Designing a minibinder against a Desulfovibrio transferase

A tryptophan on one of the target's helices, with alanines and a threonine nearby, offers a broad, largely nonpolar surface to a binder. The target is a Desulfovibrio transferase, possibly just one domain of it, and the binder has 64 residues and three helices. Nothing here is measured in a lab: every structure and outcome is a computed prediction.

Target sequence: MGVVIVGNSGAARECYWLLRVAREADAATPPFKGFLAWQGYAGQLCELARFSLGSSEDYQPAHDDLFVIGIGKPALRLAVYTWLKALKASFYTLRHPNVYVCPSATVGEANIFQRDCAVQANASIGNANFFNGGVIVGHDAVVGDGNTFNLHTGISGHVRLGDANQVAPWCLFLEHVKVGNWNVFAPGTVVYKGCKDHCLMTGNPALIEKRYPSVKAEGGSRV

Starting binder: DDEEFLEAMLEVLENMVSPDDEEAVRMLREFERLFNSGDTSPANYRKAIKLFFKAISYLVEQDQ

Each design is made from, and compared with, the baseline, meaning the best binder so far. Swapped residues belong to the binder and the residues they touch belong to the target. Other binder residues are labelled as such.

1. Problem: The swaps are asparagine 15 to aspartate, glutamate 32 to valine and isoleucine 56 to tyrosine. Asn15 hydrogen-bonds to His198 and rests against Trp182 and Lys216, Glu32 touches Arg222, and Ile56 meets Leu76 and Ala79. Is predicted binding more or less avid? Solution: Far less avid, it seems. No reliable bound arrangement emerges, so the cause cannot be traced to any one swap.

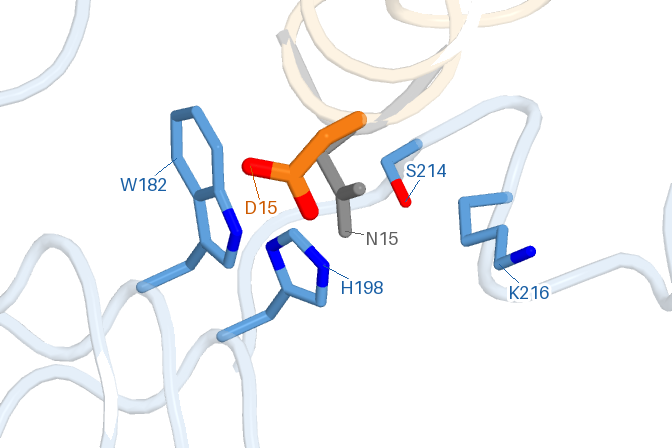
Asparagine 15 to aspartate, overlaid on the earlier pose near Trp182, His198 and Lys216, with the old side chain gray, the new one orange and target residues blue. The close-ups each come from a single predicted structure, whose polar contacts are dashed; the description keeps to bonds found in a majority of the models.

2. Problem: Take alanine 8 to isoleucine, asparagine 15 to phenylalanine and serine 18 to phenylalanine. Ala8 grazes Thr82, Asn15 bonds to His198, and Ser18 brushes Pro213 and Ser214. Is this a better predicted binder than the baseline? Solution: No, it is poorer. Ile8 packs against Thr82, but Phe15 cannot keep the His198 hydrogen bond and Phe18 finds no lasting partner. Binder Glu14 also loses its backbone bonds to Val215 and Lys216, so disrupted polar pairing may be responsible.

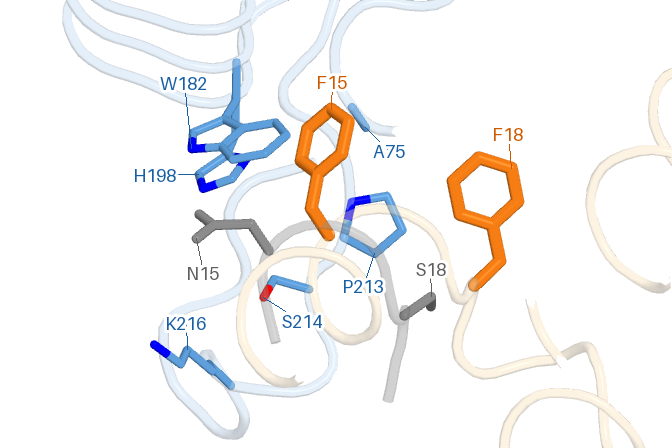
Asparagine 15 and serine 18, each to phenylalanine, near Trp182, His198, Pro213 and Ser214.

3. Problem: The swap is glutamate 14 to leucine, in the first helix. Glu14 makes backbone hydrogen bonds with Val215 and Lys216, leans on Lys216 and forms a salt bridge with Arg222. Would predicted binding be weaker or stronger? Solution: Much stronger, most likely, and this becomes the baseline. Leu14 gives up the salt bridge but keeps the rest. Binder Asp2 and Phe5 now reach Lys88, and binder Val12 reaches Thr82. Leucine may suit the greasy stem of Lys216 and help seat the whole helix.

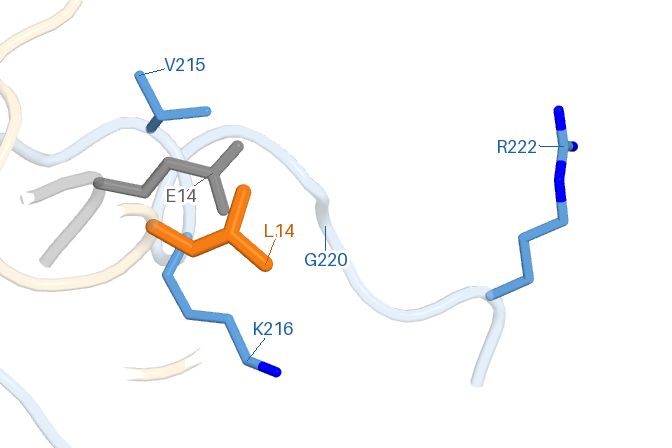
Glutamate 14 to leucine, with Val215, Lys216 and Arg222.

4. Problem: Leu14 lies against Lys216 and bonds through its backbone to Val215 and Lys216. After leucine 14 to threonine, is modelled binding more or less avid? Solution: Far less avid, apparently. Thr14 keeps those contacts, but binder Phe5, Val12 and Tyr45 lose their packing on Lys88, Thr82 and Ala86, respectively. Threonine branches close to the backbone and suits helices poorly, which may unsettle the fit.

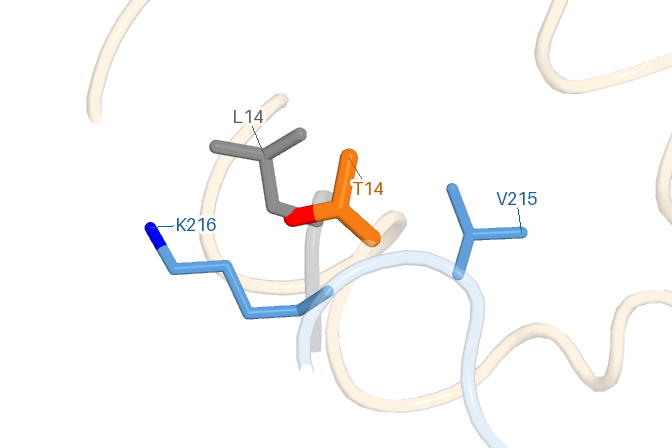
Leucine 14 to threonine, beside Val215 and Lys216.

5. Problem: Ile49, in the third helix, sits against Ala86 and Leu87. Does isoleucine 49 to threonine give a better predicted binder? Solution: No, a much poorer one. Thr49 touches Trp83 instead, and the binder's first helix loses its hold on Lys88. A smaller, polar side chain probably fits this nonpolar patch badly.

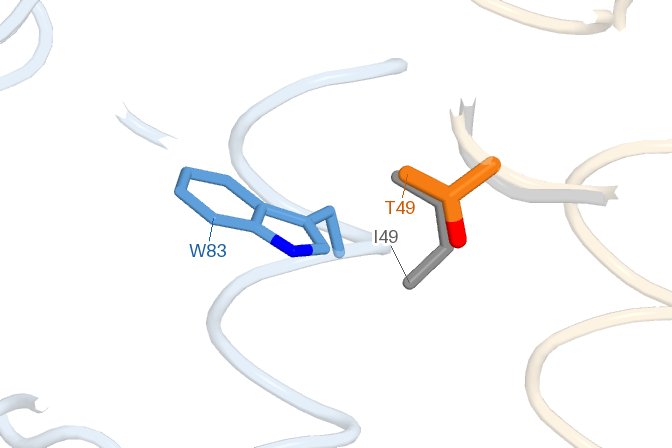
Isoleucine 49 to threonine near Trp83, with the old binder overlaid on the new pose.

6. Problem: Ser18, in a loop, only skims Pro213, Ser214 and Val215. Would serine 18 to methionine weaken or strengthen predicted binding? Solution: Probably neither, and the baseline stands. Met18 packs against Pro213 while binder Pro19 lets go of Val215, perhaps an even trade.

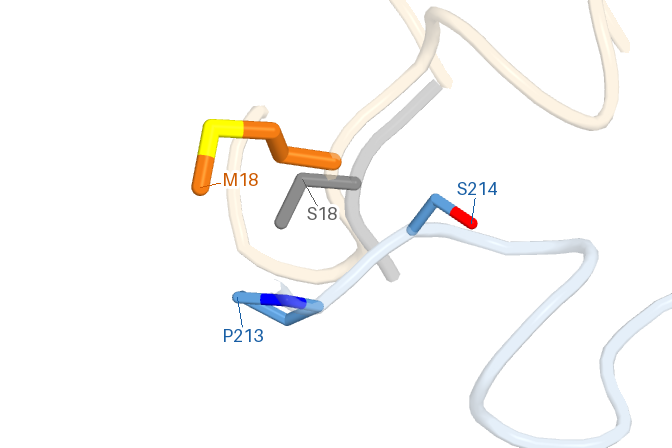
Serine 18 to methionine, beside Pro213 and Ser214.

7. Problem: The swaps are glutamate 11 to lysine, isoleucine 49 to valine and phenylalanine 52 to leucine. Glu11 forms a salt bridge with Lys216, Ile49 meets Ala86 and Leu87, and Phe52 covers Ala79, Thr82 and Trp83. Is predicted binding more or less avid? Solution: Far less avid, it seems. The binder shifts, Lys11 touches Val223, Val49 merely grazes Trp83, and Leu52 keeps only Trp83. Charge reversal and lost nonpolar bulk are both plausible causes.

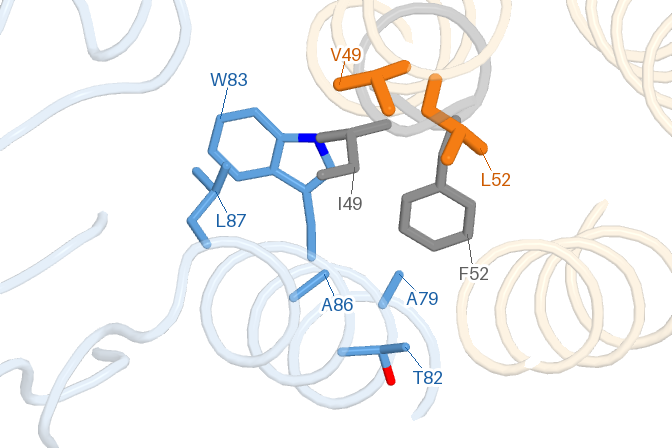
Phenylalanine 52 to leucine and isoleucine 49 to valine, facing Ala79, Thr82, Trp83, Ala86 and Leu87.

8. Problem: Ala8, in the first helix, just reaches Thr82. Does alanine 8 to threonine improve on the baseline in the prediction? Solution: No, it is much poorer. Thr8 packs against Thr82, but binder Phe5 slips off Lys88 and binder Tyr45 off Ala86. The added bulk may nudge the helices out of place.

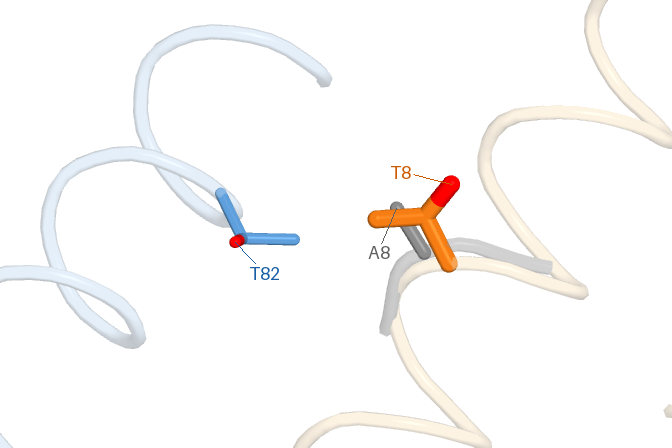
Alanine 8 to threonine, opposite Thr82.

9. Problem: Take phenylalanine 5 to methionine, alanine 8 to glycine and valine 12 to arginine. Phe5 lies on Lys85, Ala86 and Lys88, Ala8 grazes Thr82, and Val12 meets Leu78, Ala79 and Thr82. Is binding expected to be weaker or stronger? Solution: Much weaker, most likely. Arg12 hydrogen-bonds to Thr82 but leaves Ala79, Met5 misses Lys88, and Gly8 still hardly touches Thr82. Glycine may loosen the helix and arginine may suit its nonpolar neighbours poorly, though neither is tested alone.

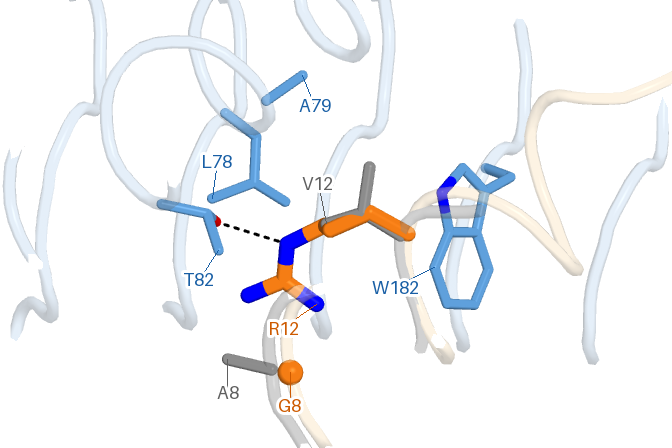
Valine 12 to arginine and alanine 8 to glycine, near Leu78, Ala79 and Thr82.

10. Problem: The swaps are serine 18 to tyrosine, phenylalanine 53 to leucine and valine 60 to arginine. Ser18 skims Pro213 through Val215, Phe53 contacts Trp38, Ser56, Glu57 and Trp83, and Val60 meets Leu76. Is modelled binding more or less avid? Solution: Less avid, it seems. Tyr18 spreads over Tyr212 through Ser214, Arg60 adds Trp38 and a hydrogen bond to Asn8, and Leu53 drops Ser56. Binder Leu14 loses its backbone bond to Val215, which may outweigh the gains.

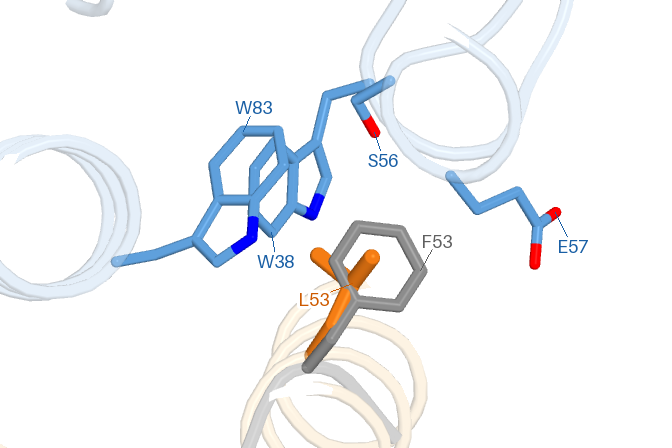
Phenylalanine 53 to leucine, among Trp38, Ser56, Glu57 and Trp83.

11. Problem: Take methionine 9 to histidine, asparagine 15 to leucine and isoleucine 56 to tryptophan. Met9 rests on Thr82 and Ala86, Asn15 bonds to His198 beside Trp182, and Ile56 meets Trp38 and Ala79. Is this a better predicted binder? Solution: No, a far poorer one, with no dependable placement on the target. As in design 1, Asn15 is replaced and position 56 gains a large ring, but their effects cannot be separated.

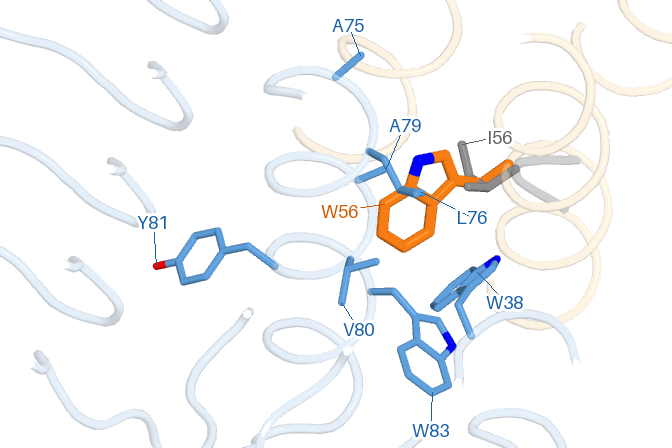
Isoleucine 56 to tryptophan, overlaid on the earlier pose near Trp38, Leu76, Ala79 and Trp83.

12. Problem: The swaps are phenylalanine 5 to tryptophan, glutamate 11 to aspartate and phenylalanine 53 to valine. Phe5 touches Lys85, Ala86 and Lys88, Glu11 pairs with Lys216, and Phe53 spans Trp38, Ser56, Glu57 and Trp83. Would predicted binding be weaker or stronger? Solution: Probably neither, so the baseline stays. Trp5 keeps Lys85 and Ala86, Asp11 keeps the salt bridge, and Val53 keeps both tryptophans. Preserving each position's basic chemistry may be enough.

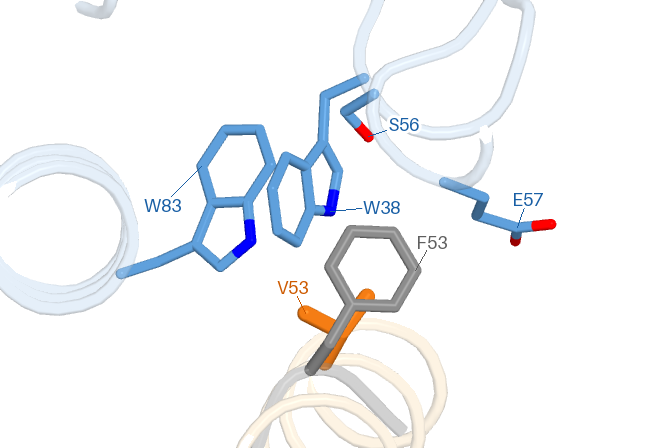
Phenylalanine 53 to valine, with Trp38, Ser56, Glu57 and Trp83.

13. Problem: Take methionine 16 to isoleucine, valine 17 to lysine and serine 57 to leucine. Met16 meets Ala75 and Trp182, Val17 both packs on Val215 and bonds to its backbone, and Ser57 hydrogen-bonds to Trp38. Is predicted binding more or less avid? Solution: Less avid, apparently. Ile16 loses Ala75, Lys17 keeps only the backbone bond, and Leu57 trades its hydrogen bond for contact with the target's Glu57. Any of these losses could contribute.

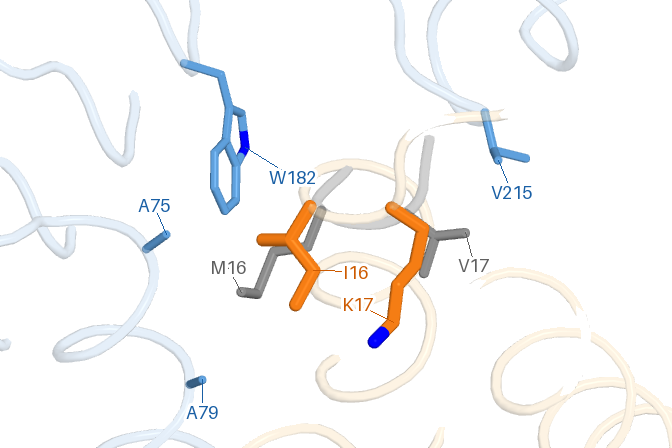
Methionine 16 to isoleucine and valine 17 to lysine, near Ala75, Trp182 and Val215.

14. Problem: Phe53, in the third helix, contacts Trp38, Ser56, Glu57 and Trp83. Does phenylalanine 53 to asparagine make a better predicted binder? Solution: No, they are on par, and the baseline remains. Asn53 still touches both tryptophans, and binder Ser57 gains a hydrogen bond to the Gln39 backbone. This partly polar spot seems not to require a ring.

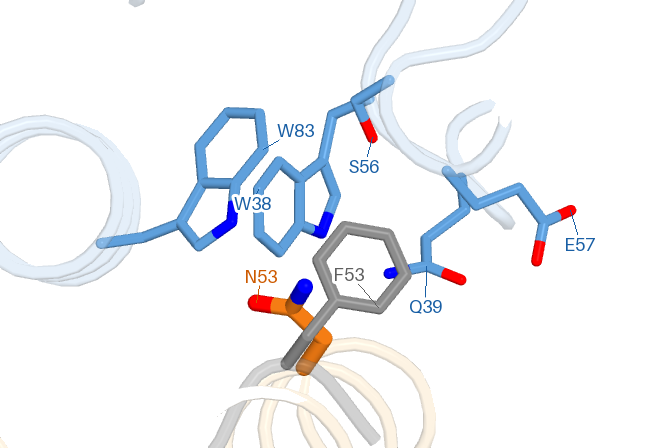
Phenylalanine 53 to asparagine, with Trp38, Gln39, Ser56, Glu57 and Trp83.

15. Problem: Ile49 nestles against Ala86 and Leu87. Would isoleucine 49 to tryptophan give weaker or stronger modelled binding? Solution: Much weaker, most likely. Trp49 reaches Trp83 and Ala86 but leaves Leu87, and binder Tyr45 loses its hydrogen bond to the Ala86 backbone. Since threonine also fares badly, the position appears to need the right size as well as nonpolar character.

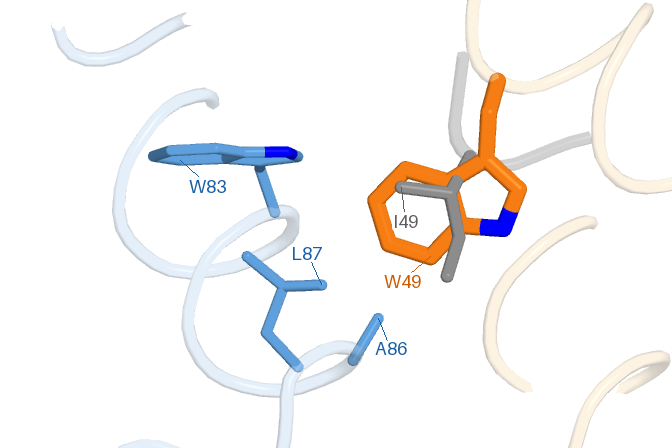
Isoleucine 49 to tryptophan, facing Trp83, Ala86 and Leu87.

16. Problem: The swaps are valine 17 to proline, leucine 28 to phenylalanine and glutamate 61 to leucine. Val17 bonds to the Val215 backbone, Val17 and Leu28 both pack against that residue, and Glu61 brushes Gln39. Is predicted binding more or less avid? Solution: Far less avid, it seems, and no trustworthy complex forms. Proline lacks a backbone amide hydrogen and could break the pairing with Val215, though the other swaps may share the blame.

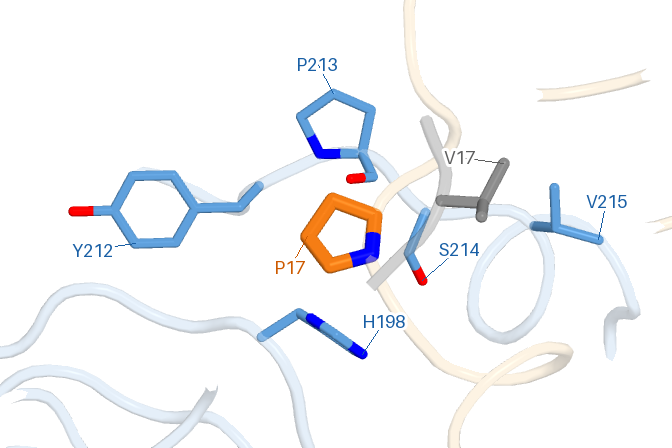
Valine 17 to proline, overlaid on the earlier pose near Pro213, Ser214 and Val215.

17. Problem: Ala8 makes only glancing contact with Thr82. Does alanine 8 to histidine yield a better predicted binder? Solution: No, a much poorer one. His8 packs against Thr82 and hydrogen-bonds to it, while binder Tyr45 stops packing on Ala86. The contacts hardly explain so large a drop, though, as with threonine, space may be short.

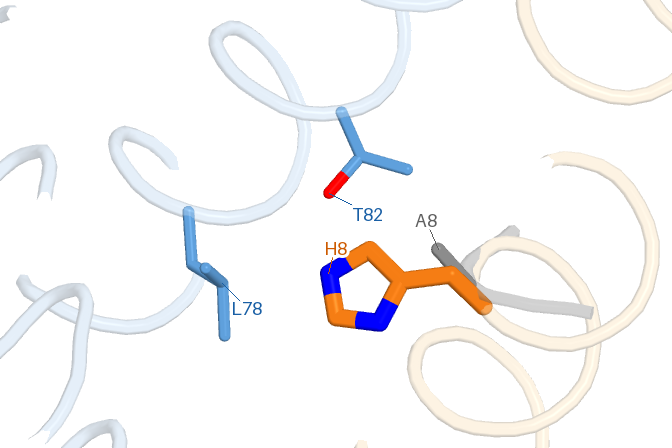
Alanine 8 to histidine, beside Leu78 and Thr82.

18. Problem: Take glutamate 22 to proline, phenylalanine 53 to tyrosine and leucine 59 to valine. Glu22 and Leu59 have no persistent target partner, while Phe53 contacts Trp38, Ser56, Glu57 and Trp83. Would predicted binding be weaker or stronger? Solution: Stronger, most likely, and all three swaps enter the baseline. Tyr53 keeps the ring's contacts and adds hydrogen bonds to Ser56 and the backbones of Gln39 and Glu57. Pro22 and Val59 stay off the interface. The new hydroxyl is a plausible cause, but it is not tested alone.

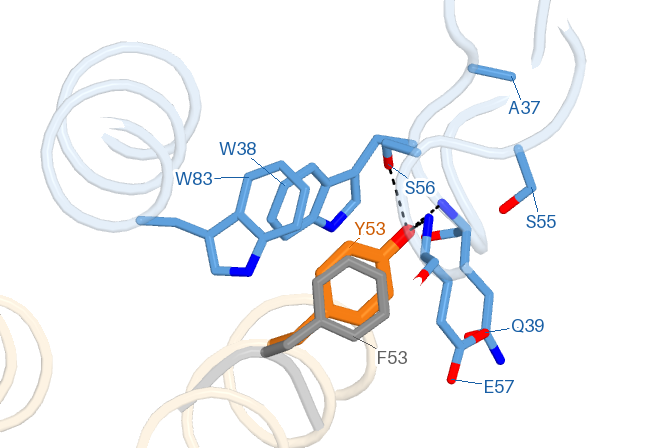
Phenylalanine 53 to tyrosine, among Trp38, Gln39, Ser56, Glu57 and Trp83.

Design 18 is the best overall, carrying Leu14, Pro22, Tyr53 and Val59. Its interface is modelled with confidence, and its predicted binding is far better than that of the starting binder.

Final binder: DDEEFLEAMLEVLLNMVSPDDPEAVRMLREFERLFNSGDTSPANYRKAIKLFYKAISYVVEQDQ

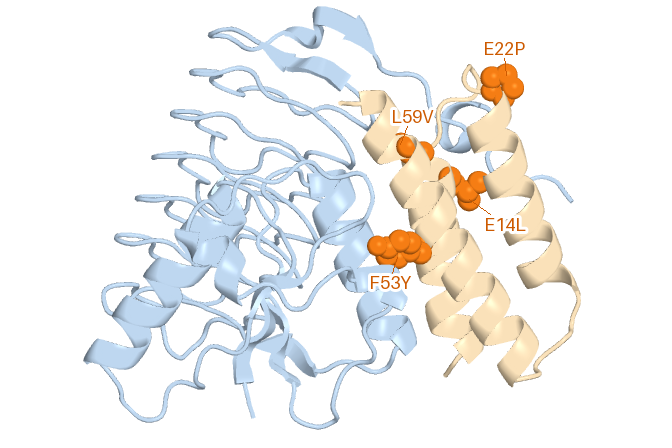
The whole final complex, with the target pale blue, the binder pale orange and side chains that differ from the start as orange spheres.

The predictions favor a binder that grips several patches together. At the target's Val215 and Lys216, they favor intact backbone pairing through binder positions 14 and 17, leucine at 14 and an acidic side chain at 11. Binder Asn15 and Met16 hold the patch around the target's Trp182 and His198, although the evidence for keeping them comes only from combined swaps.

Along the target helix from Ala75 to Leu87, the predictions favor well-fitted nonpolar side chains: an aromatic ring at binder position 5, alanine at 8, isoleucine at 49, and probably Val12, Phe52 and Ile56. Binder position 53, between the target's Trp38 and Trp83, is more forgiving, and the best design has a tyrosine there that both packs and hydrogen-bonds.

They disfavor extra bulk at binder position 8, threonine at 14, and either a small polar residue or a large ring at 49. Less certainly, they argue against lysine at 11, proline at 17 and large rings at 56. A new contact is worth little if it unseats those around it.